# Substitutions in a minibinder against an Xre/MbcA/ParS-like antitoxin domain

The target was an antitoxin Xre/MbcA/ParS-like toxin-binding domain-containing protein from Gammaproteobacteria, possibly represented here by a single domain.

Target sequence: MTQKMNLEDRIALTRAIVGLLDSWGLGAAEQIALLALPEGTRPGAVRQYRQSTPFPESAQLMERIEHLIGIADALRTSYPHNAHMGNIWMNRVNHRFDNRTPLRAMLEDGLGGIIAVRTHLDCAYDWHISGSGAKPG

The site was mostly helical, spanning Met5 to Ser23 and Met62 to Arg76 of the target, with hydrophobic residues bordered by charged ones. A 64-residue minibinder lay against it with two helices.

Starting design: NELREFLRFFRLILRVLKILLSQLASDPDNPDDRKLAKKIYKIYKKYFPKAQEALKEIEEEEAQ

Nothing was assayed: all structures and effects on binding were predicted by a model. Each variant was built on the best design so far, called the working design.

## 1. E2S/L20M/I43N

Binder Glu2 and Leu20 grazed target Met1 and Ala16, respectively, while Ile43 packed against target Asp9. The variant's predicted interaction lost much strength against the starting design.

No reliable pose emerged. A polar asparagine at 43 may have weakened the second helix's packing, but the three substitutions could not be separated.

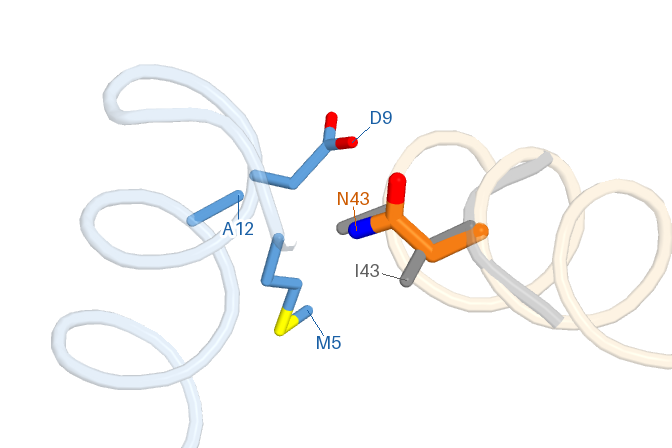
I43N near target Met5, Asp9 and Ala12, with the old side chain gray, the new one orange and target residues blue. Here and below, any dashes link polar atoms that lie close in one sampled model; the text follows the consensus of the predictions, so the two can differ.

## 2. R8Y/R15D/V16I

Binder Arg8 and Arg15 formed salt bridges with target Glu66 and Asp73, respectively, and Val16 packed on target Leu13 and Ile69. Predicted affinity following these substitutions turned out far lower.

The binder could not be placed with confidence. Removing both bridges and setting an aspartate beside an acidic patch was a plausible cause.

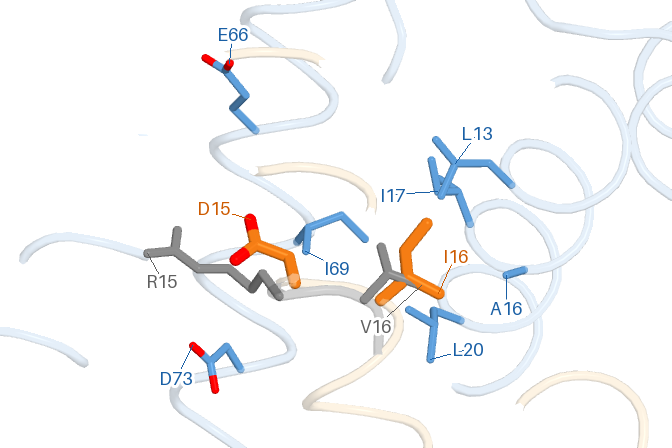
V16I and R15D near target Leu13, Glu66, Ile69 and Asp73.

## 3. Q23F/K50Y

Binder Gln23 only brushed target Leu20 and Arg76, as Lys50 did target Lys4. The mutant was expected to bind more avidly than the starting design, and it became the working design.

In a shifted pose, Phe23 packed against target Leu20, Ile69, Ala72, Asp73 and Arg76, with a backbone hydrogen bond to Arg76. Tyr50 rested on target Gln3. Binder Phe9 moved onto target Glu57, Ser58 and Ala59, and binder Arg8 lost its salt bridge. The ring at 23 probably covered hydrophobic surface that glutamine had left open, although Tyr50 may have shared the credit.

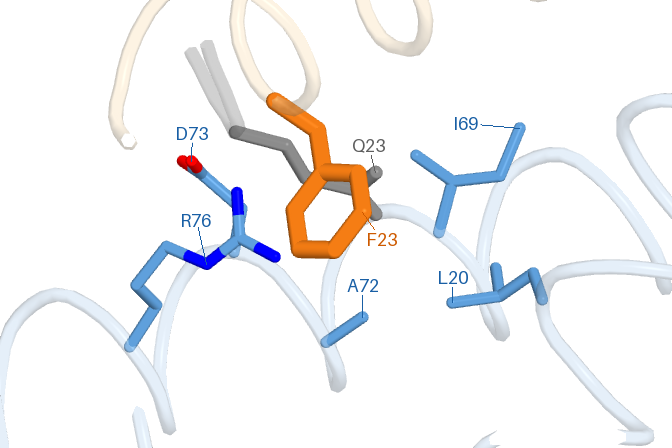
Q23F with target Leu20, Ile69, Ala72, Asp73 and Arg76.

## 4. L20I/Y47F

Binder Leu20 packed on target Ile69. Tyr47 lay against target Met5 and Asp9, hydrogen-bonding to Asp9 and the Asn6 backbone. Relative to the working design, predicted binding deteriorated sharply.

The model found no dependable pose. Phenylalanine lacks the hydroxyl needed for those hydrogen bonds, and a β-branched isoleucine may also have fitted poorly at 20.

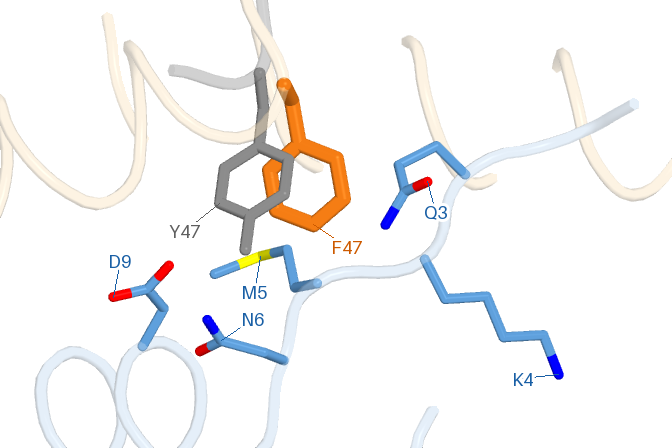
Y47F near target Met5, Asn6 and Asp9.

## 5. L12I/L17I/L20V

Binder Leu12 contacted target Ala59, Met62 and Glu63, Leu17 contacted target Leu13, and Leu20 contacted target Ile69. The modelled interaction lost considerable strength.

The binder shifted: Ile12 lay on target Glu66, Ile17 had no stable contact, and Val20 barely reached target Ala16. Three β-branched residues probably reshaped the helix face unfavorably, despite preserving its hydrophobicity.

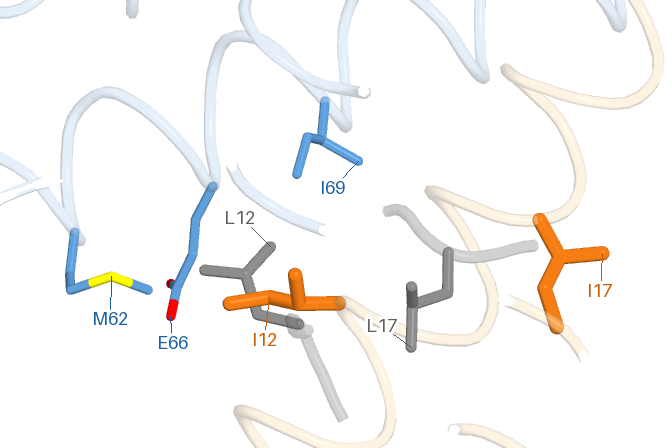
L12I and L17I with target Met62, Glu66 and Ile69.

## 6. K39E/Y47F

Binder Lys39 packed on target Ala12, and Tyr47 made its hydrogen bonds to target Asn6 and Asp9. Computed affinity came out much lower.

No credible complex was obtained. The missing hydroxyl was again a suspect, though the charge reversal at 39 could have contributed.

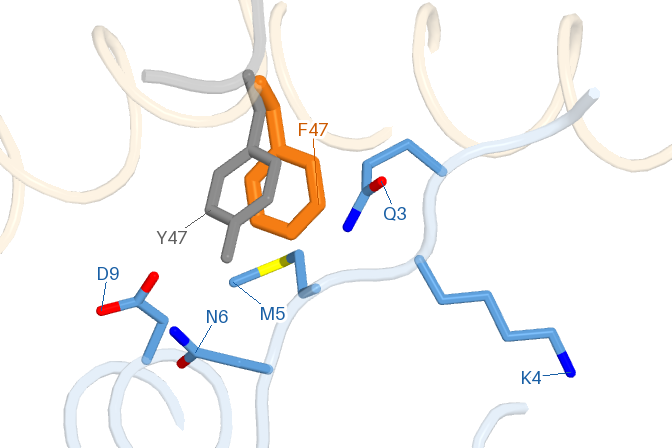
Y47F beside target residues Gln3 to Asn6 and Asp9.

## 7. F9Y/S26A/Y47F

Binder Phe9 lay on target Glu57, Ser58, Ala59 and Met62. Ser26 hydrogen-bonded to target Arg76, and Tyr47 to target Asn6 and Asp9. This mutant was predicted to bind far less avidly than the working design.

Its placement was uncertain. Losing hydrogen-bonding hydroxyls from both helices may have loosened two parts of the interface at once.

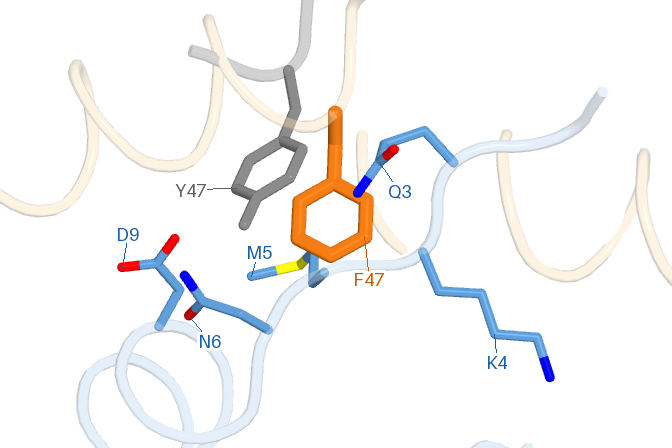
Y47F near target Lys4, Met5, Asn6 and Asp9.

## 8. I43V/Y47F

Binder Ile43 and Tyr47, a helical turn apart, both contacted target Asp9. For this pair, predicted binding fell steeply.

Again the pose was unresolved. Four variants containing Y47F had now behaved this way with different partners, which implicated the tyrosine hydroxyl without isolating it.

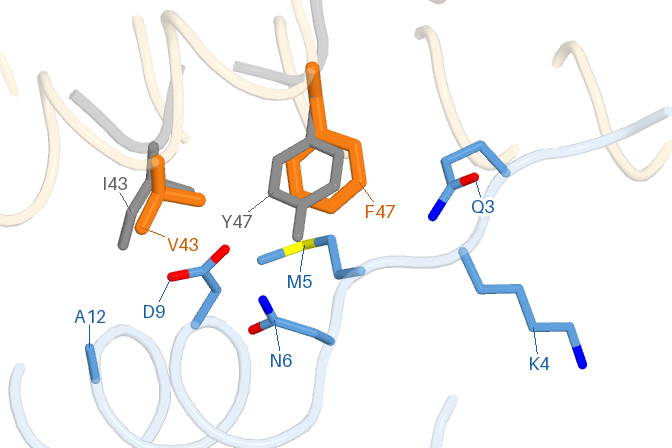
Y47F and I43V near target Met5, Asn6, Asp9 and Ala12.

## 9. F10L/K39T/I43L

Binder Phe10 grazed target Gln3 and Met5, while Lys39 and Ile43 packed on target Ala12 and Asp9, respectively. The predicted interaction was much weaker than that of the working design.

Leu10 made no lasting contact and Thr39 scarcely reached target Ala12, although Leu43 touched both target Asp9 and Leu13. The pose shifted, taking binder Phe9 off target residues 57–59. Shortening the side chains at 10 and 39 may have cost more than Leu43 added.

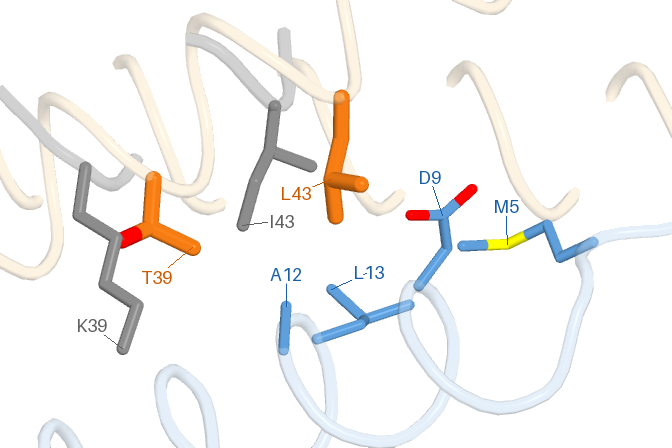
I43L and K39T with target Met5, Asp9, Ala12 and Leu13.

## 10. I13T/F23W

Binder Ile13 packed on target Met5 and Met62, and Phe23 occupied the patch around target Leu20, Ile69 and Ala72. Modelled affinity turned out lower.

Thr13 retained only target Met62. Trp23 kept target Leu20, Ala72 and Arg76 but lost Ile69 and Asp73. A polar residue between methionines and an oversized ring were both plausible liabilities.

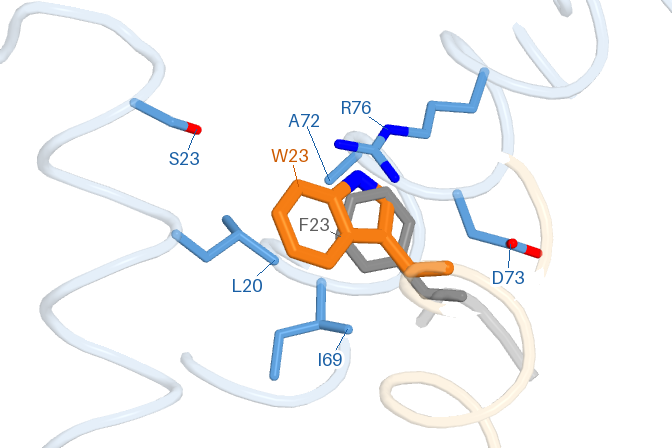
F23W with target Leu20, Ile69, Ala72, Asp73 and Arg76.

## 11. R15L/L17Y/D27E

In the working design, binder Arg15 formed a salt bridge with target Glu66, Leu17 packed on target Leu13, and the loop residue Asp27 touched target Arg76. The mutant was expected to bind much less avidly.

After a shift in pose, Leu15 lay on target Ile69 and Asp73, while Tyr17 and Glu27 held no steady contacts. The new packing apparently did not make up for the lost charge pair and other contacts.

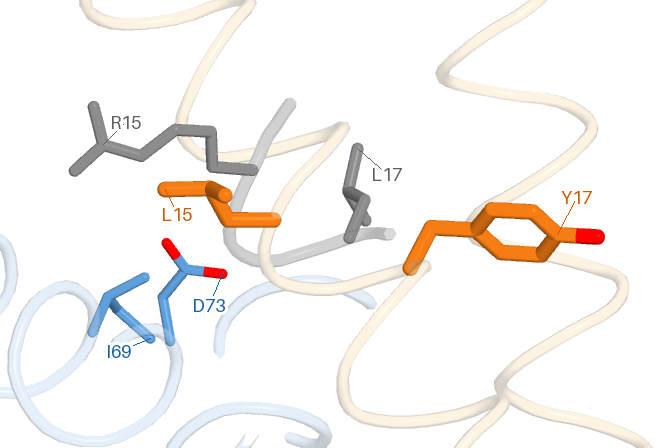
R15L and L17Y with target Ile69 and Asp73.

## 12. F10H/S26K

Binder Phe10 lightly touched target Gln3 and Met5, and Ser26 hydrogen-bonded to target Arg76. Relative to the working design, predicted binding deteriorated.

The binder moved, leaving His10 without a stable partner and Lys26 skimming target His81, Asn82 and Ala83. Lysine probably suited the neighborhood of a positively charged arginine less well than serine had.

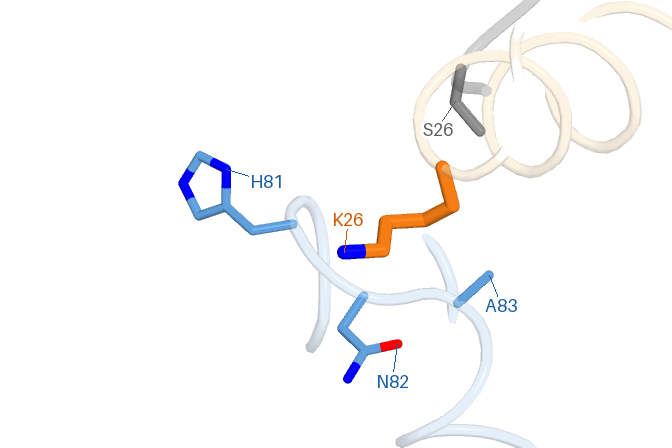
S26K with target His81, Asn82 and Ala83.

## 13. R15Y/I43R/Y47H

Binder Arg15 paired with target Glu66, Ile43 packed on target Asp9, and Tyr47 hydrogen-bonded to target Asn6 and Asp9. The computed interaction lost much of its strength.

No trustworthy pose was found. Histidine can form hydrogen bonds but may have been too short to replace tyrosine's. Any attraction between binder Arg43 and target Asp9 evidently did not compensate.

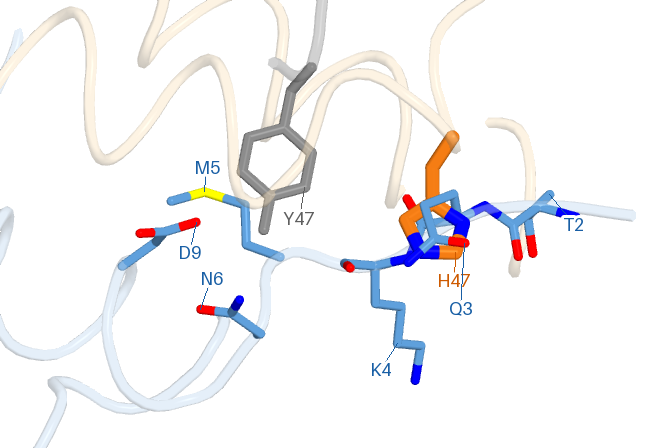
Y47H near target Met5, Asn6 and Asp9.

## 14. R15Y/K39Q/Y50Q

Binder Arg15 bridged to target Glu66, while Lys39 and Tyr50 rested on target Ala12 and Gln3, respectively. Predicted affinity turned out far lower.

In an altered pose, Tyr15 packed on target Ile69, Gln39 kept target Ala12, and Gln50 only grazed target Gln3. Every replacement of binder Arg15 had accompanied a large predicted loss, suggesting that its charge mattered, though it was never changed alone.

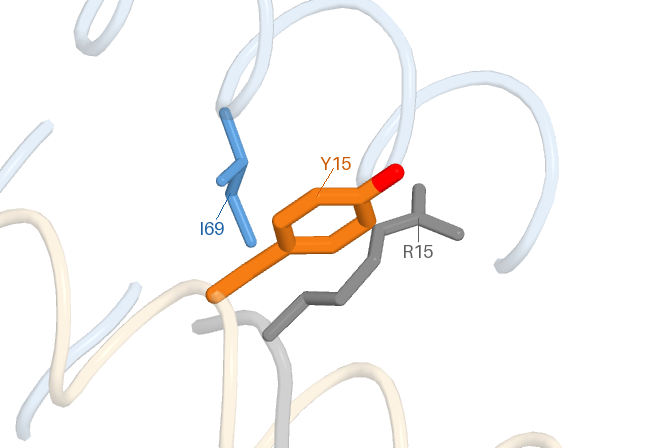
R15Y with target Ile69.

## 15. F9Y/F23H

Binder Phe9 covered target residues 57–59 and Met62, and Phe23 spanned the patch from target Leu20 to Arg76. The mutant was predicted to bind far less avidly.

Tyr9 kept only target Ser58 and Ala59. His23 kept only target Leu20 and lost the backbone hydrogen bond to target Arg76. Both rings were more polar than phenylalanine and probably matched their hydrophobic surroundings less well.

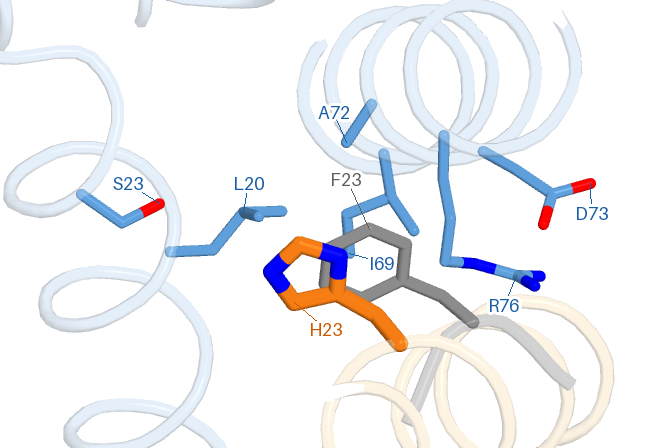
F23H with target Leu20, Ser23, Ile69, Ala72 and Arg76.

## 16. F6L/F23W/L36E

Binder Phe6 packed on target Thr2 and Gln3, Phe23 on the patch around target Leu20 and Ile69, and Leu36 on target Ala16. Modelled binding declined relative to the working design.

The pose changed. Leu6 touched target Lys4, Trp23 moved to target Gly19, Leu20 and Ser23, and Glu36 formed a salt bridge with target Arg15. That bridge may not have repaid the lost hydrophobic cover on target Ala16, but the contacts did not single out a cause.

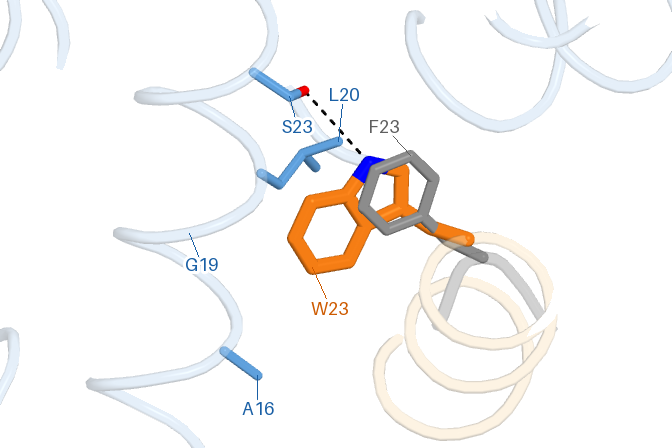
F23W with target Ala16, Gly19, Leu20 and Ser23.

## 17. F10Y/I19V/I43V

Binder Phe10 brushed target Gln3 and Met5, Ile19 packed on target Ile69, and Ile43 on target Asp9. The predicted interaction gained strength over the working design, and all three substitutions were kept.

Tyr10 hydrogen-bonded to the backbone of target Lys4. In a shifted pose, Val19 contacted target Ile69, Ala72 and Asp73, Val43 stayed on target Asp9, and binder Arg15 paired with target Asp73. The added hydroxyl and a closer fit of the smaller valine may both have helped. Binder Phe9 left target Glu57 and Ser58, so those contacts appeared dispensable. I43V was tolerated here, which further implicated Y47F in variant 8.

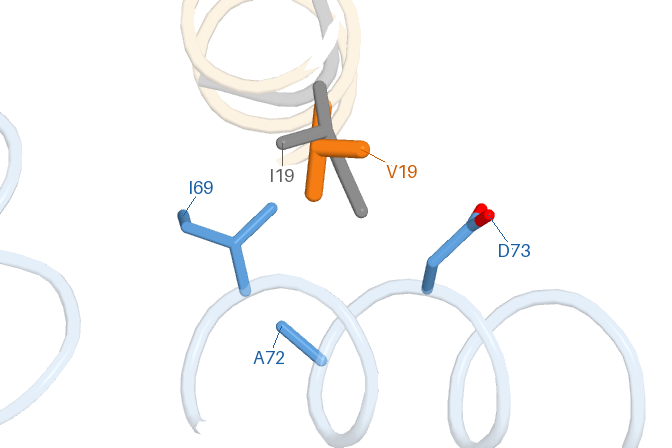
I19V with target Ile69, Ala72 and Asp73.

## The final design and what the target favors

Variant 17 was the best overall, carrying F10Y/I19V/Q23F/I43V/K50Y. It had a confidently modelled interface and was predicted to bind far better than the starting design.

Final sequence: NELREFLRFYRLILRVLKVLLSFLASDPDNPDDRKLAKKIYKVYKKYFPYAQEALKEIEEEEAQ

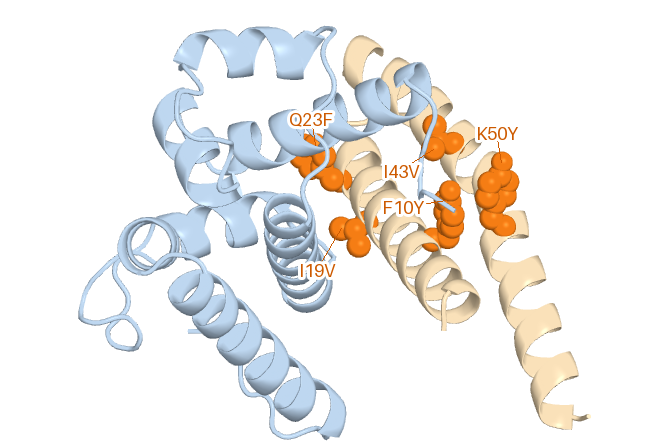
The final complex, with the target pale blue, the binder pale orange and side chains that differ from the start as orange spheres.

Because substitutions always came in groups, the preferences at individual positions remained inferences.

The predictions favored a hydrophobic face on the binder's first helix. Leu12, Ile13, Val16, Val19 and Leu20 together covered target Met5, Ala16, Ile17, Leu20, Met62, Ile65, Ile69 and Ala72. At binder position 23, variants with phenylalanine fared better than those with glutamine, histidine or tryptophan, and the ring finally lay on target Gly19, Leu20 and Ser23. On the second helix, Leu36 and Ile40 covered target Ala12 and Ala16, with Val43 against target Asp9.

Around this core, the predictions favored well-placed polar groups. Binder Tyr47 hydrogen-bonded to target Asp9 and the Asn6 backbone, and Tyr10 to the target Lys4 backbone. Binder Lys46 paired with target Asp9, and binder Arg15 with target Glu66 or Asp73, depending on the pose.

The changes to avoid, by these predictions, were replacing binder Tyr47, removing the positive charge at 15, exchanging Leu20 even for similar hydrophobic residues, and putting polar side chains into the hydrophobic face.